The target is a secretion system C-terminal sorting domain-containing protein from Chitinophagaceae.

Target sequence: MRQKLNRILQIDQTGSGGNDGTPKVPNPEIMIPKVVVRPNPFFTSITLDVTCAQGKHVIVRMFDEDDKIVKMFSWFLVKGINITNISEVEFLPSGVYSLDIVDLEGDVLYSTHISKG

Starting nanobody, numbered sequentially along the chain: QVQLQESGGGLVQPGSSLRLSCAASGFTFSKFLMAWVRQAPGKGPEWVSSIVGSGDSSWYATSVKGRFSISRDNPSKTLYLQMNSLRPEDSAVYYCARWPTRKTRPQKPYRGQGTQVTVSS

A model of the two together, with the target as the first chain:
Amino acid sequence: MRQKLNRILQIDQTGSGGNDGTPKVPNPEIMIPKVVVRPNPFFTSITLDVTCAQGKHVIVRMFDEDDKIVKMFSWFLVKGINITNISEVEFLPSGVYSLDIVDLEGDVLYSTHISKG
Amino acid sequence: QVQLQESGGGLVQPGSSLRLSCAASGFTFSKFLMAWVRQAPGKGPEWVSSIVGSGDSSWYATSVKGRFSISRDNPSKTLYLQMNSLRPEDSAVYYCARWPTRKTRPQKPYRGQGTQVTVSS
């Protein structure tokens, strides 16, 4: 849903900074054009590989099947490739987990499901 | 209608403590993850801490971990932030926020007007 909305909101990037109230961002090639979460299924750690179009402070959240948060941390994404690991997951029960990335305004930038093996 | 009202800020010396409060109304307070977010002049917003609806789990930004403590009182619909060992870099407007759920329906983040904390010698 977020990617569909981003396409609808695309703005011409002529570099003009008018007063018309439209977003001033450059061509929104996507705030987060690439997210890879691996491995799936995971066992002892999860790697987040995020390409970001510009610097952005985000929160990573991970939920169990009951929507209970099991991991939550902040991450400052720089322009380009960002890689981090979520550790201390080996004792999580086997099952399906949800992982999302949200901005500080609360918008969900990415969401997926991953499985604990 | 959702309402959040922060209070308890002030001007204090480095090393001091402050306790912020946030009165909530217009929603089922105990069902929502709540957060504190702060914003210093000329800077972008910074997440400080979050606490689950039940109060059983909480998380902190690295910059405040060990010094700040988030809590909630669900019967009184009040969120708290205890801030100890305050530093000049903690100076900011602090906002109480109802954090969006993971659900699919659009959910506007809701913050109060904020309370100013200024730490200065």

Every structure and binding effect described here is predicted by computation, not measured.

## Arg105 to His

Binder Arg105 lies in the CDR3 loop and has no steady contact with the target. Can changing it to His matter?

Prediction: The mutant is favored by the calculation and becomes the parent sequence, on which further mutations are made. His105 also stays off the target, but the binder shifts and its Lys103 packs against target Asp67. The benefit is probably indirect, through the way the loop sits.

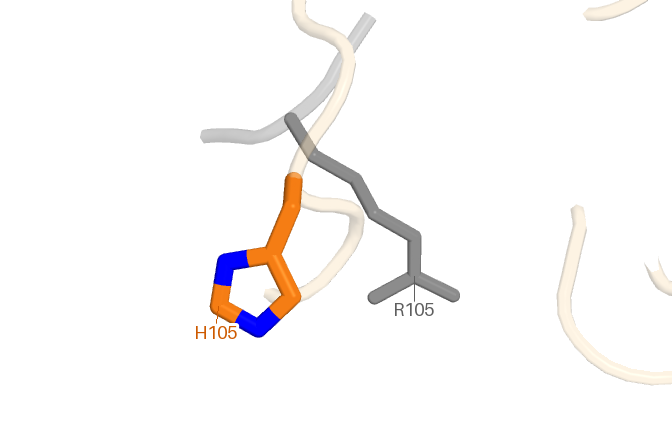
Arg105 to His, with the old side chain gray and the new one orange; target residues, blue in close-ups, are too distant to appear here. Throughout, dashed lines are the polar contacts of just the one model drawn; the text follows the consensus of the predictions, so the two can differ.

## Pro100 to Ile

The backbone of CDR3 Pro100 forms a hydrogen bond with target Arg61. What happens when the branched, hydrophobic Ile replaces it?

Prediction: The modelled interaction gets weaker, so Pro100 stays. In the altered pose, Ile100 only grazes target Arg61 and Gly106. The proline ring may hold the backbone in the shape that the hydrogen bond needs.

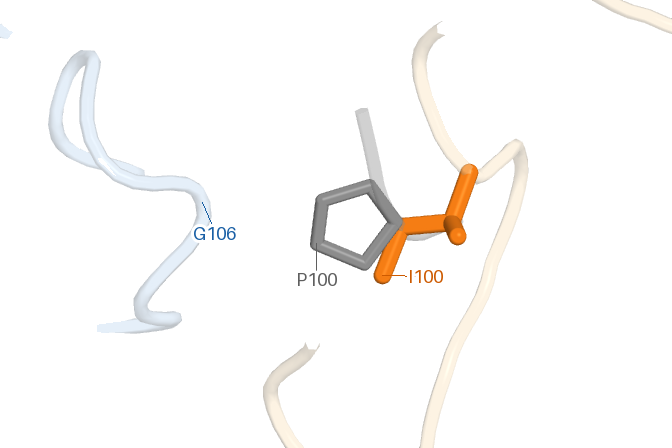
Pro100 to Ile, shown with target Gly106.

## Tyr110 to Trp

Tyr110, late in CDR3, makes no lasting target contact. How does the larger aromatic Trp fare here?

Prediction: The mutation is computed to be unfavorable and is dropped. Trp110 does not engage the target either, although the binder moves and its Leu33 meets target Ile69. The contacts do not explain the loss.

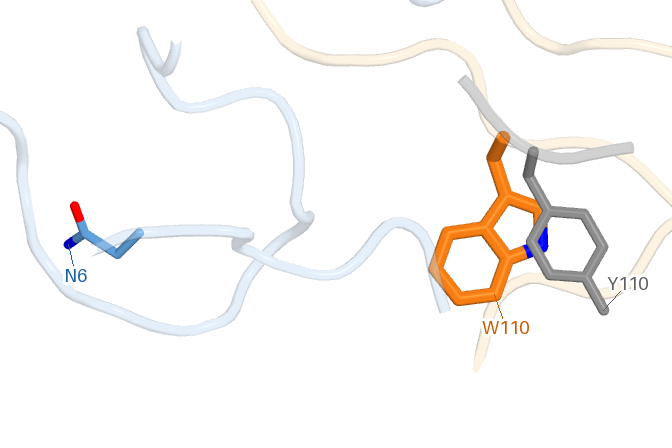
Tyr110 to Trp, shown with target Asn6.

## Tyr110 to Ala

What if the same noncontacting Tyr110 is instead trimmed to Ala?

Prediction: This is predicted to impair binding, and Tyr110 remains. Ala110 has no steady partner, while the shifted binder packs Trp99 against target Met72 and Gly106, and Pro100 against target Gly106. Since both a larger and a smaller residue do worse, tyrosine may help support the loop itself.

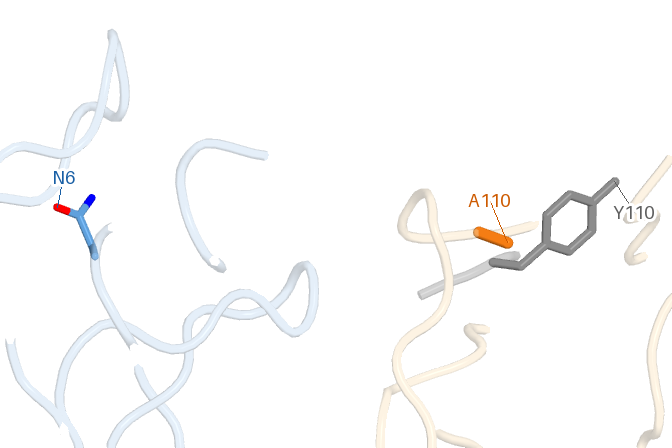
Tyr110 to Ala, shown with target Asn6.

## Pro109 to Ser

CDR3 Pro109 rests against Glu105 and Gly106 in a target loop. What comes of exchanging it for the small, polar Ser?

Prediction: The mutant is strongly disfavored by the calculation and is discarded. Ser109 hydrogen-bonds to target Arg2 and to the backbone of target Glu105. The pose changes, bringing binder Leu33 onto target Ile69 and binder Trp99 onto target Met72. These gains leave the large loss unexplained, a reminder that added hydrogen bonds need not improve a design.

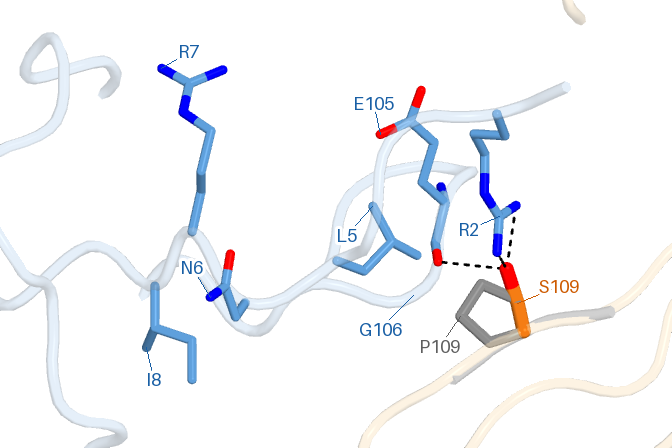
Pro109 to Ser, with target residues including Arg2, Glu105 and Gly106.

## Trp99 to Phe

CDR3 Trp99 lies against the hydrophobic target residues Ile59 and Leu104. How does the smaller ring of Phe compare?

Prediction: The modelled interaction weakens, and the parent sequence is unchanged. Phe99 keeps both partners and, as the binder shifts, joins Pro100 in touching target Gly106. The contacts give no clear cause, though the shape of the phenyl ring may suit this patch less well.

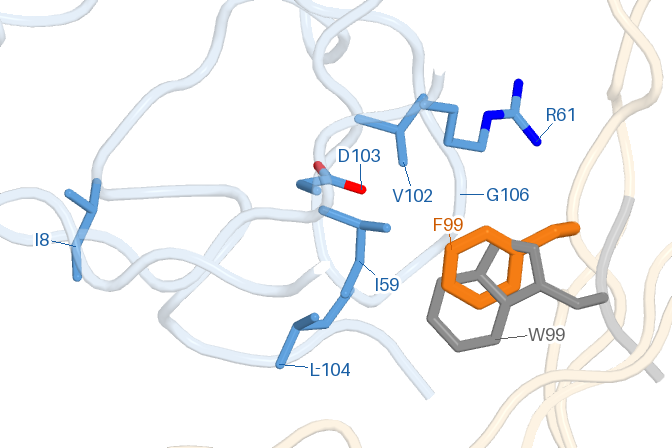
Trp99 to Phe, with target residues including Ile59, Leu104 and Gly106.

## Lys103 to Ser and His105 to Tyr

In CDR3, Lys103 packs against target Asp67, while His105 has no regular target partner. What follows when they become Ser and Tyr, respectively?

Prediction: The pair is predicted to be damaging and is not kept. Ser103 scarcely reaches target Asp67, and Tyr105 finds no steady contact. The binder resettles with Leu33 on target Ile69 and Trp99 on target Val102 and Gly106. Losing a positive charge beside an aspartate is a plausible cost, but the effects of the two mutations cannot be separated.

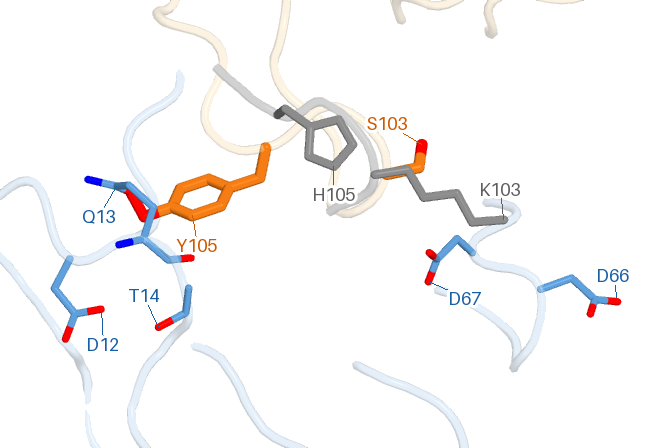
Lys103 to Ser and His105 to Tyr, with target residues including Asp66 and Asp67.

## Leu33 to Glu and Thr104 to Asn

Neither Leu33 in CDR1 nor Thr104 in CDR3 consistently touches the target. What is the effect of putting Glu at 33 and Asn at 104?

Prediction: The modelled interaction gets much weaker, and neither mutation is retained. In a shifted pose, Glu33 forms a salt bridge with target Arg61, while Asn104 stays out of contact. The bridge may not repay the cost of stripping water from a carboxylate, although Asn104 could also be responsible.

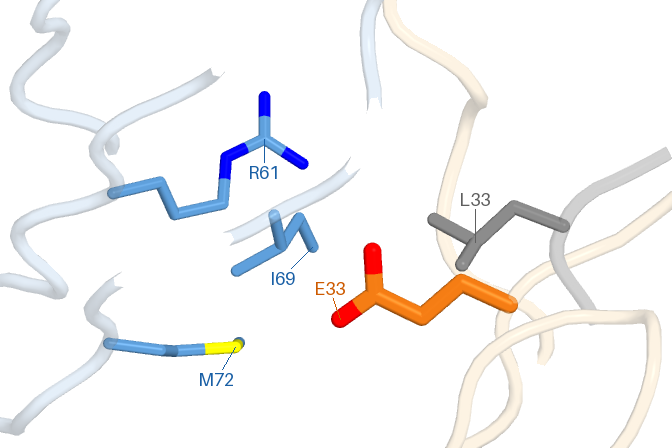
Leu33 to Glu, shown with target Arg61, Ile69 and Met72.

## Trp99 to Leu and Tyr110 to Leu

Binder Trp99 contacts target Ile59 and Leu104, whereas binder Tyr110 has no stable partner. What if both CDR3 aromatics become Leu?

Prediction: The combination is computed to be highly unfavorable, so the parent sequence stands. Leu99 only brushes target Ile59 and Met72, Leu110 remains unengaged, and the binder moves so that Pro100 meets target Gly106. Poorer packing at 99 may contribute, but the other replacements of Tyr110 are unfavorable on their own, so either mutation could carry the cost.

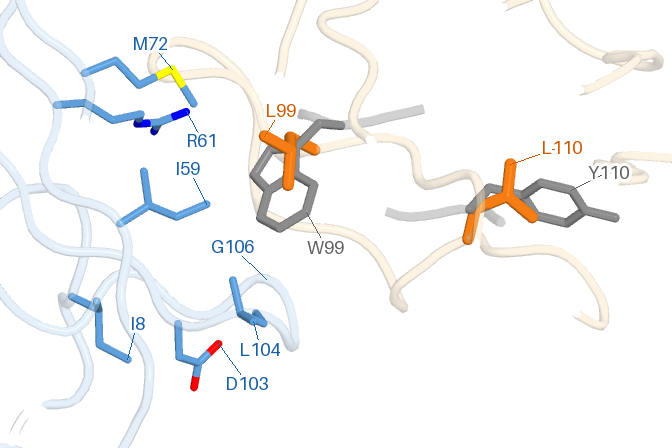
Trp99 to Leu and Tyr110 to Leu, with target residues including Ile59, Met72 and Leu104.

## Leu33 to Trp and Ala97 to Tyr

CDR1 Leu33 and CDR3 Ala97 both lack steady target contacts. How does the design respond to the large aromatics Trp at 33 and Tyr at 97?

Prediction: The pair is predicted to impair binding severely and is set aside. The calculation cannot place this mutant reliably on the target, so no new contacts can be described. The added bulk might crowd the binding loops, but that is conjecture.

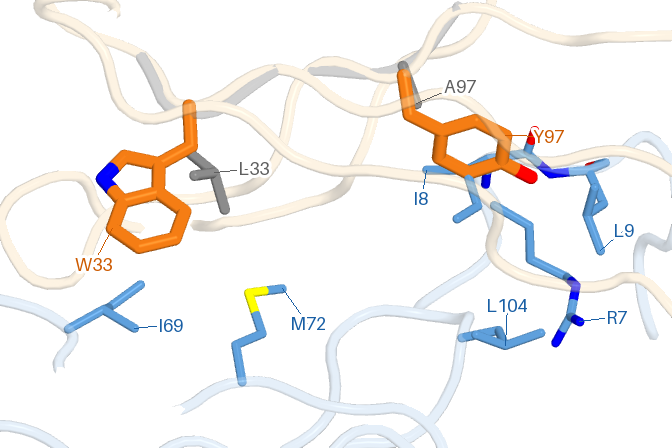
Leu33 to Trp and Ala97 to Tyr, laid onto the parent's pose, with target residues including Ile69, Met72 and Leu104.

## Arg102 to Asn

CDR3 Arg102 leans on target Phe63 and hydrogen-bonds to target Ser111. What does the shorter, neutral Asn do in its place?

Prediction: The calculation disfavors it, and Arg102 is kept. Asn102 holds no steady contact, and in the rearranged complex binder Lys103 packs against target Phe63 and Ser98. This surface seems to suit a long side chain that can lie along the aromatic ring and reach the polar groups beyond.

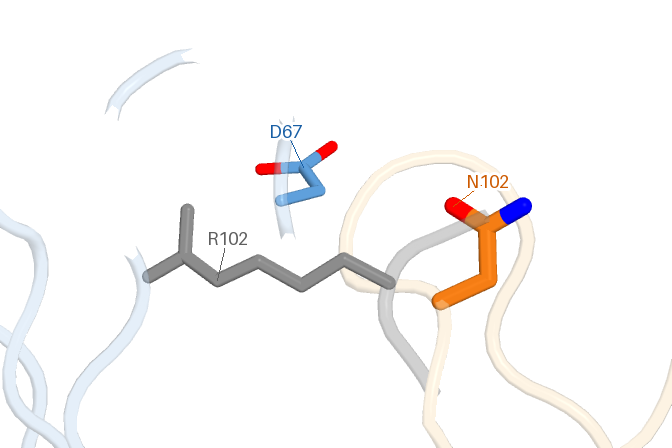
Arg102 to Asn, with the parent laid onto the new pose and target Asp67 drawn.

## Val52 to Asp and Pro109 to Thr

CDR2 Val52 has no persistent target contact, while CDR3 Pro109 sits against target Glu105 and Gly106. What happens with Asp at 52 and Thr at 109?

Prediction: The pair is predicted to improve binding, and this mutant becomes the parent sequence. Asp52 stays off the target, and Thr109 only skims target Glu105 and Gly106. The gains appear elsewhere as the pose adjusts: binder Leu33, Trp99 and Thr101 pack against target Ile69, Met72 and Phe63, respectively. Better overall seating may be the reason, but neither mutation can be credited alone. Given the result with Ser109, simply removing the proline is not enough.

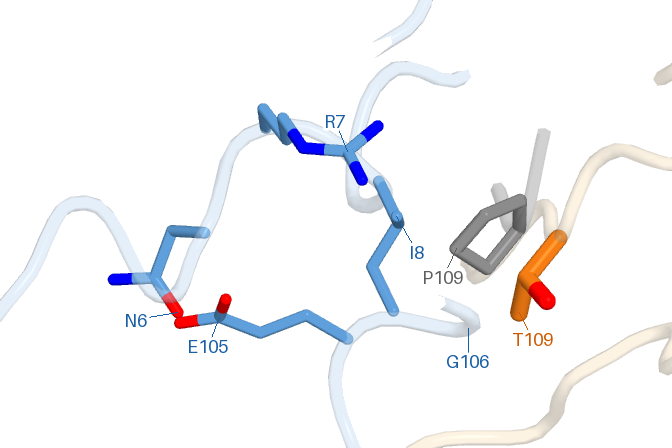
Pro109 to Thr, with target residues including Glu105 and Gly106.

## Phe32 to Tyr

CDR1 Phe32 makes no steady contact with the target. Does adding a hydroxyl group, by mutation to Tyr, change anything?

Prediction: The mutation is predicted to be tolerated, with essentially no effect, and is not adopted. Tyr32 also lacks a target partner, which probably explains why the hydroxyl matters so little.

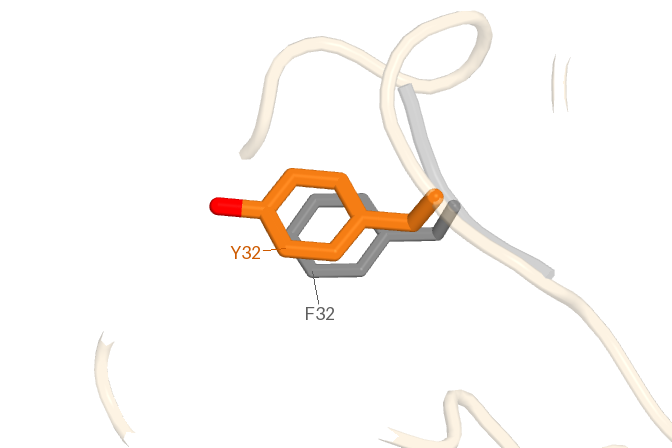
Phe32 to Tyr, with no target residue near enough to draw.

## Thr101 to Met

CDR3 Thr101 now touches target Phe63 and hydrogen-bonds to target Asp67. How does the longer, nonpolar Met fare?

Prediction: It is computed to be unfavorable, and Thr101 stays. Met101 packs against target Phe63 and Ile69, and the shifted Pro100 reaches target Gly106. However, target Asp67 loses its hydrogen bonds to position 101 and to the backbones of binder Arg102 and Lys103. Lys103 also loses its bond to the backbone of target Glu65. The extra packing apparently fails to offset the disturbance in this pose.

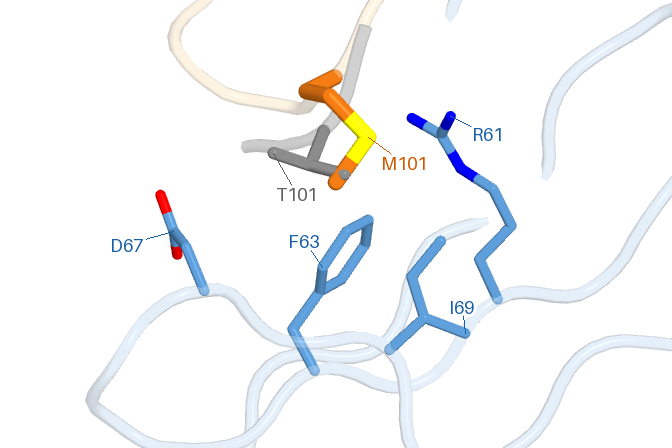
Thr101 to Met, shown with target Arg61, Phe63, Asp67 and Ile69.

## Trp99 to Met

In the parent sequence, CDR3 Trp99 covers target Ile59, Met72 and Leu104. What results from trading its broad ring for the flexible chain of Met?

Prediction: The modelled interaction gets stronger, and Met99 joins the parent sequence. It packs only against target Ile59, but the binder repositions. Pro100 meets target Gly106, and Thr109 hydrogen-bonds to the backbone of target Leu104 and Glu105. In exchange, binder Thr101 and Arg102 lose hydrogen bonds to target Asp67, and Lys103 loses its bond to target Glu65.

An unbranched side chain may let CDR3 settle against the target loop in a way that Phe and Leu do not, although those mutations are made in an earlier parent sequence.

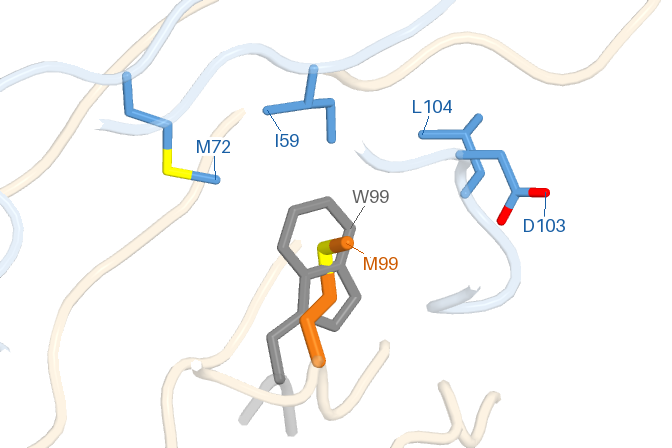
Trp99 to Met, shown with target Ile59, Met72, Asp103 and Leu104.

## Leu33 to Asn and Lys103 to Tyr

CDR1 Leu33 now rests on target Ile69, and CDR3 Lys103 on target Asp67. What if they become Asn and Tyr, respectively?

Prediction: The pair is predicted to be very damaging and is rejected. Asn33 hardly reaches target Ile69, and Tyr103 has no steady contact. Binder Met99 also leaves target Ile59, and Thr109 loses its bond to the backbone of target Leu104. Both mutations remove a plausible chemical match, one hydrophobic and one electrostatic, so either could drive the loss.

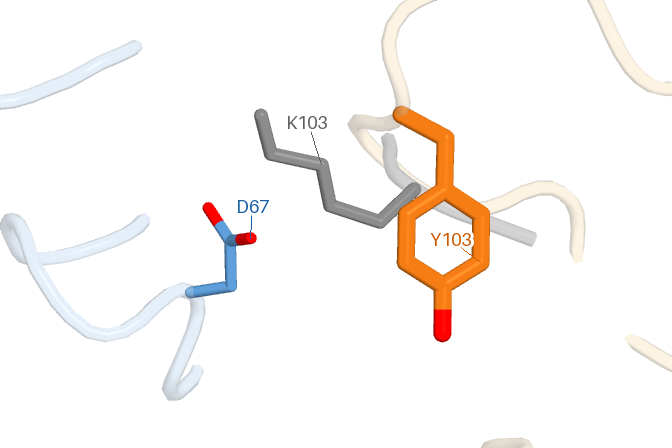
Lys103 to Tyr, shown with target Asp67.

## Lys108 to Arg

CDR3 Lys108 makes only glancing contact with target Glu105. Does Arg, with its broader charged group, behave differently?

Prediction: The modelled interaction is about the same, so Lys108 remains. Arg108 touches target Glu105 just as lightly. Keeping the same charge at the edge of the interface probably changes little.

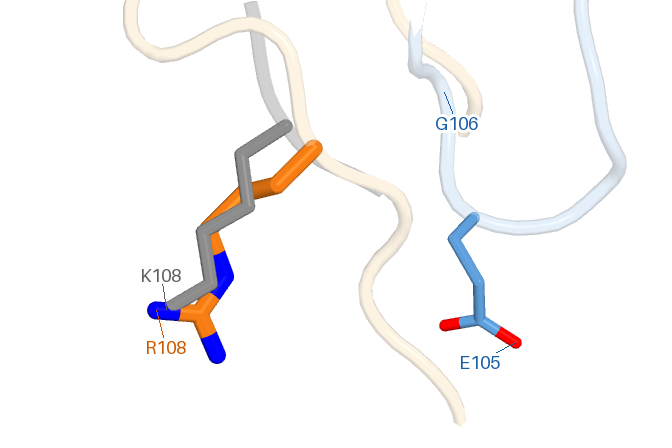
Lys108 to Arg, shown with target Glu105 and Gly106.

## Trp59 to Val

CDR2 Trp59 spans target Ile69 and Met72. How does Val, also hydrophobic but much smaller, compare?

Prediction: The calculation strongly disfavors it, and Trp59 is retained. Val59 keeps target Met72 but loses Ile69. Binder Leu33 gains contact with target Met72, yet framework Pro45 loses its backbone hydrogen bond to target His57, and Lys103 comes off target Asp67. The broad indole ring probably covers this hydrophobic patch in a way Val cannot.

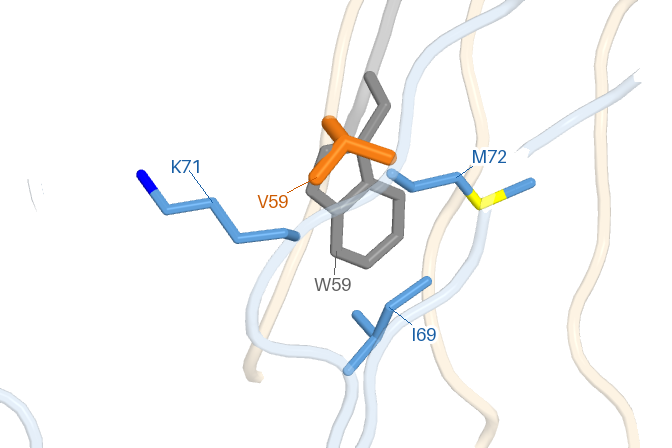
Trp59 to Val, shown with target Ile69, Lys71 and Met72.

## What the predictions favor

The best design carries Val52 to Asp, Trp99 to Met, Arg105 to His and Pro109 to Thr. It is predicted to bind far better than the starting nanobody, and its interface is modelled with confidence.

Its sequence: QVQLQESGGGLVQPGSSLRLSCAASGFTFSKFLMAWVRQAPGKGPEWVSSIDGSGDSSWYATSVKGRFSISRDNPSKTLYLQMNSLRPEDSAVYYCARMPTRKTHPQKTYRGQGTQVTVSS

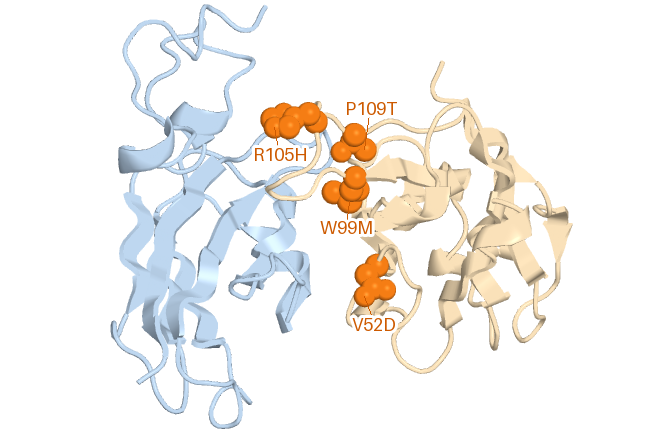
The whole final complex, with the target pale blue, the binder pale orange and the side chains that differ from the start as orange spheres.

The predictions favor broad hydrophobic cover of target Ile59, Ile69 and Met72. Framework Trp47 lies across target Ile59 and the strand from Met72 to Ser74. Binder Trp59 bridges target Ile69 and Met72, flanked by Leu33 on the former and Ser50 on the latter. Binder Pro45 packs against target Leu104 and bonds through its backbone to target His57. Positions 45, 47 and 50 are never mutated, so their roles rest on modelled contacts alone.

In CDR3, the calculation prefers flexible Met at 99 against target Ile59, Pro at 100 with its backbone bonded to target Arg61, and Thr over Met at 101. Long, positive side chains appear to suit 102, beside target Phe63 and Ser98, and 103, beside target Asp67. Thr109 hydrogen-bonds to the target backbone from Leu104 to Gly106. The evidence for Leu33, Asp52, Lys103 and Thr109 comes from paired mutations and is less certain. Away from direct contact, His is preferred to Arg at 105.

The predictions argue against shrinking binder Trp59 or Arg102, replacing Pro100 or Tyr110, and placing Phe at 99 or Ser at 109. Every mutant that replaces Leu33 also does far worse. A new salt bridge or hydrogen bond is no guarantee of a predicted gain on this target, where the seating of the whole binding surface seems to matter more.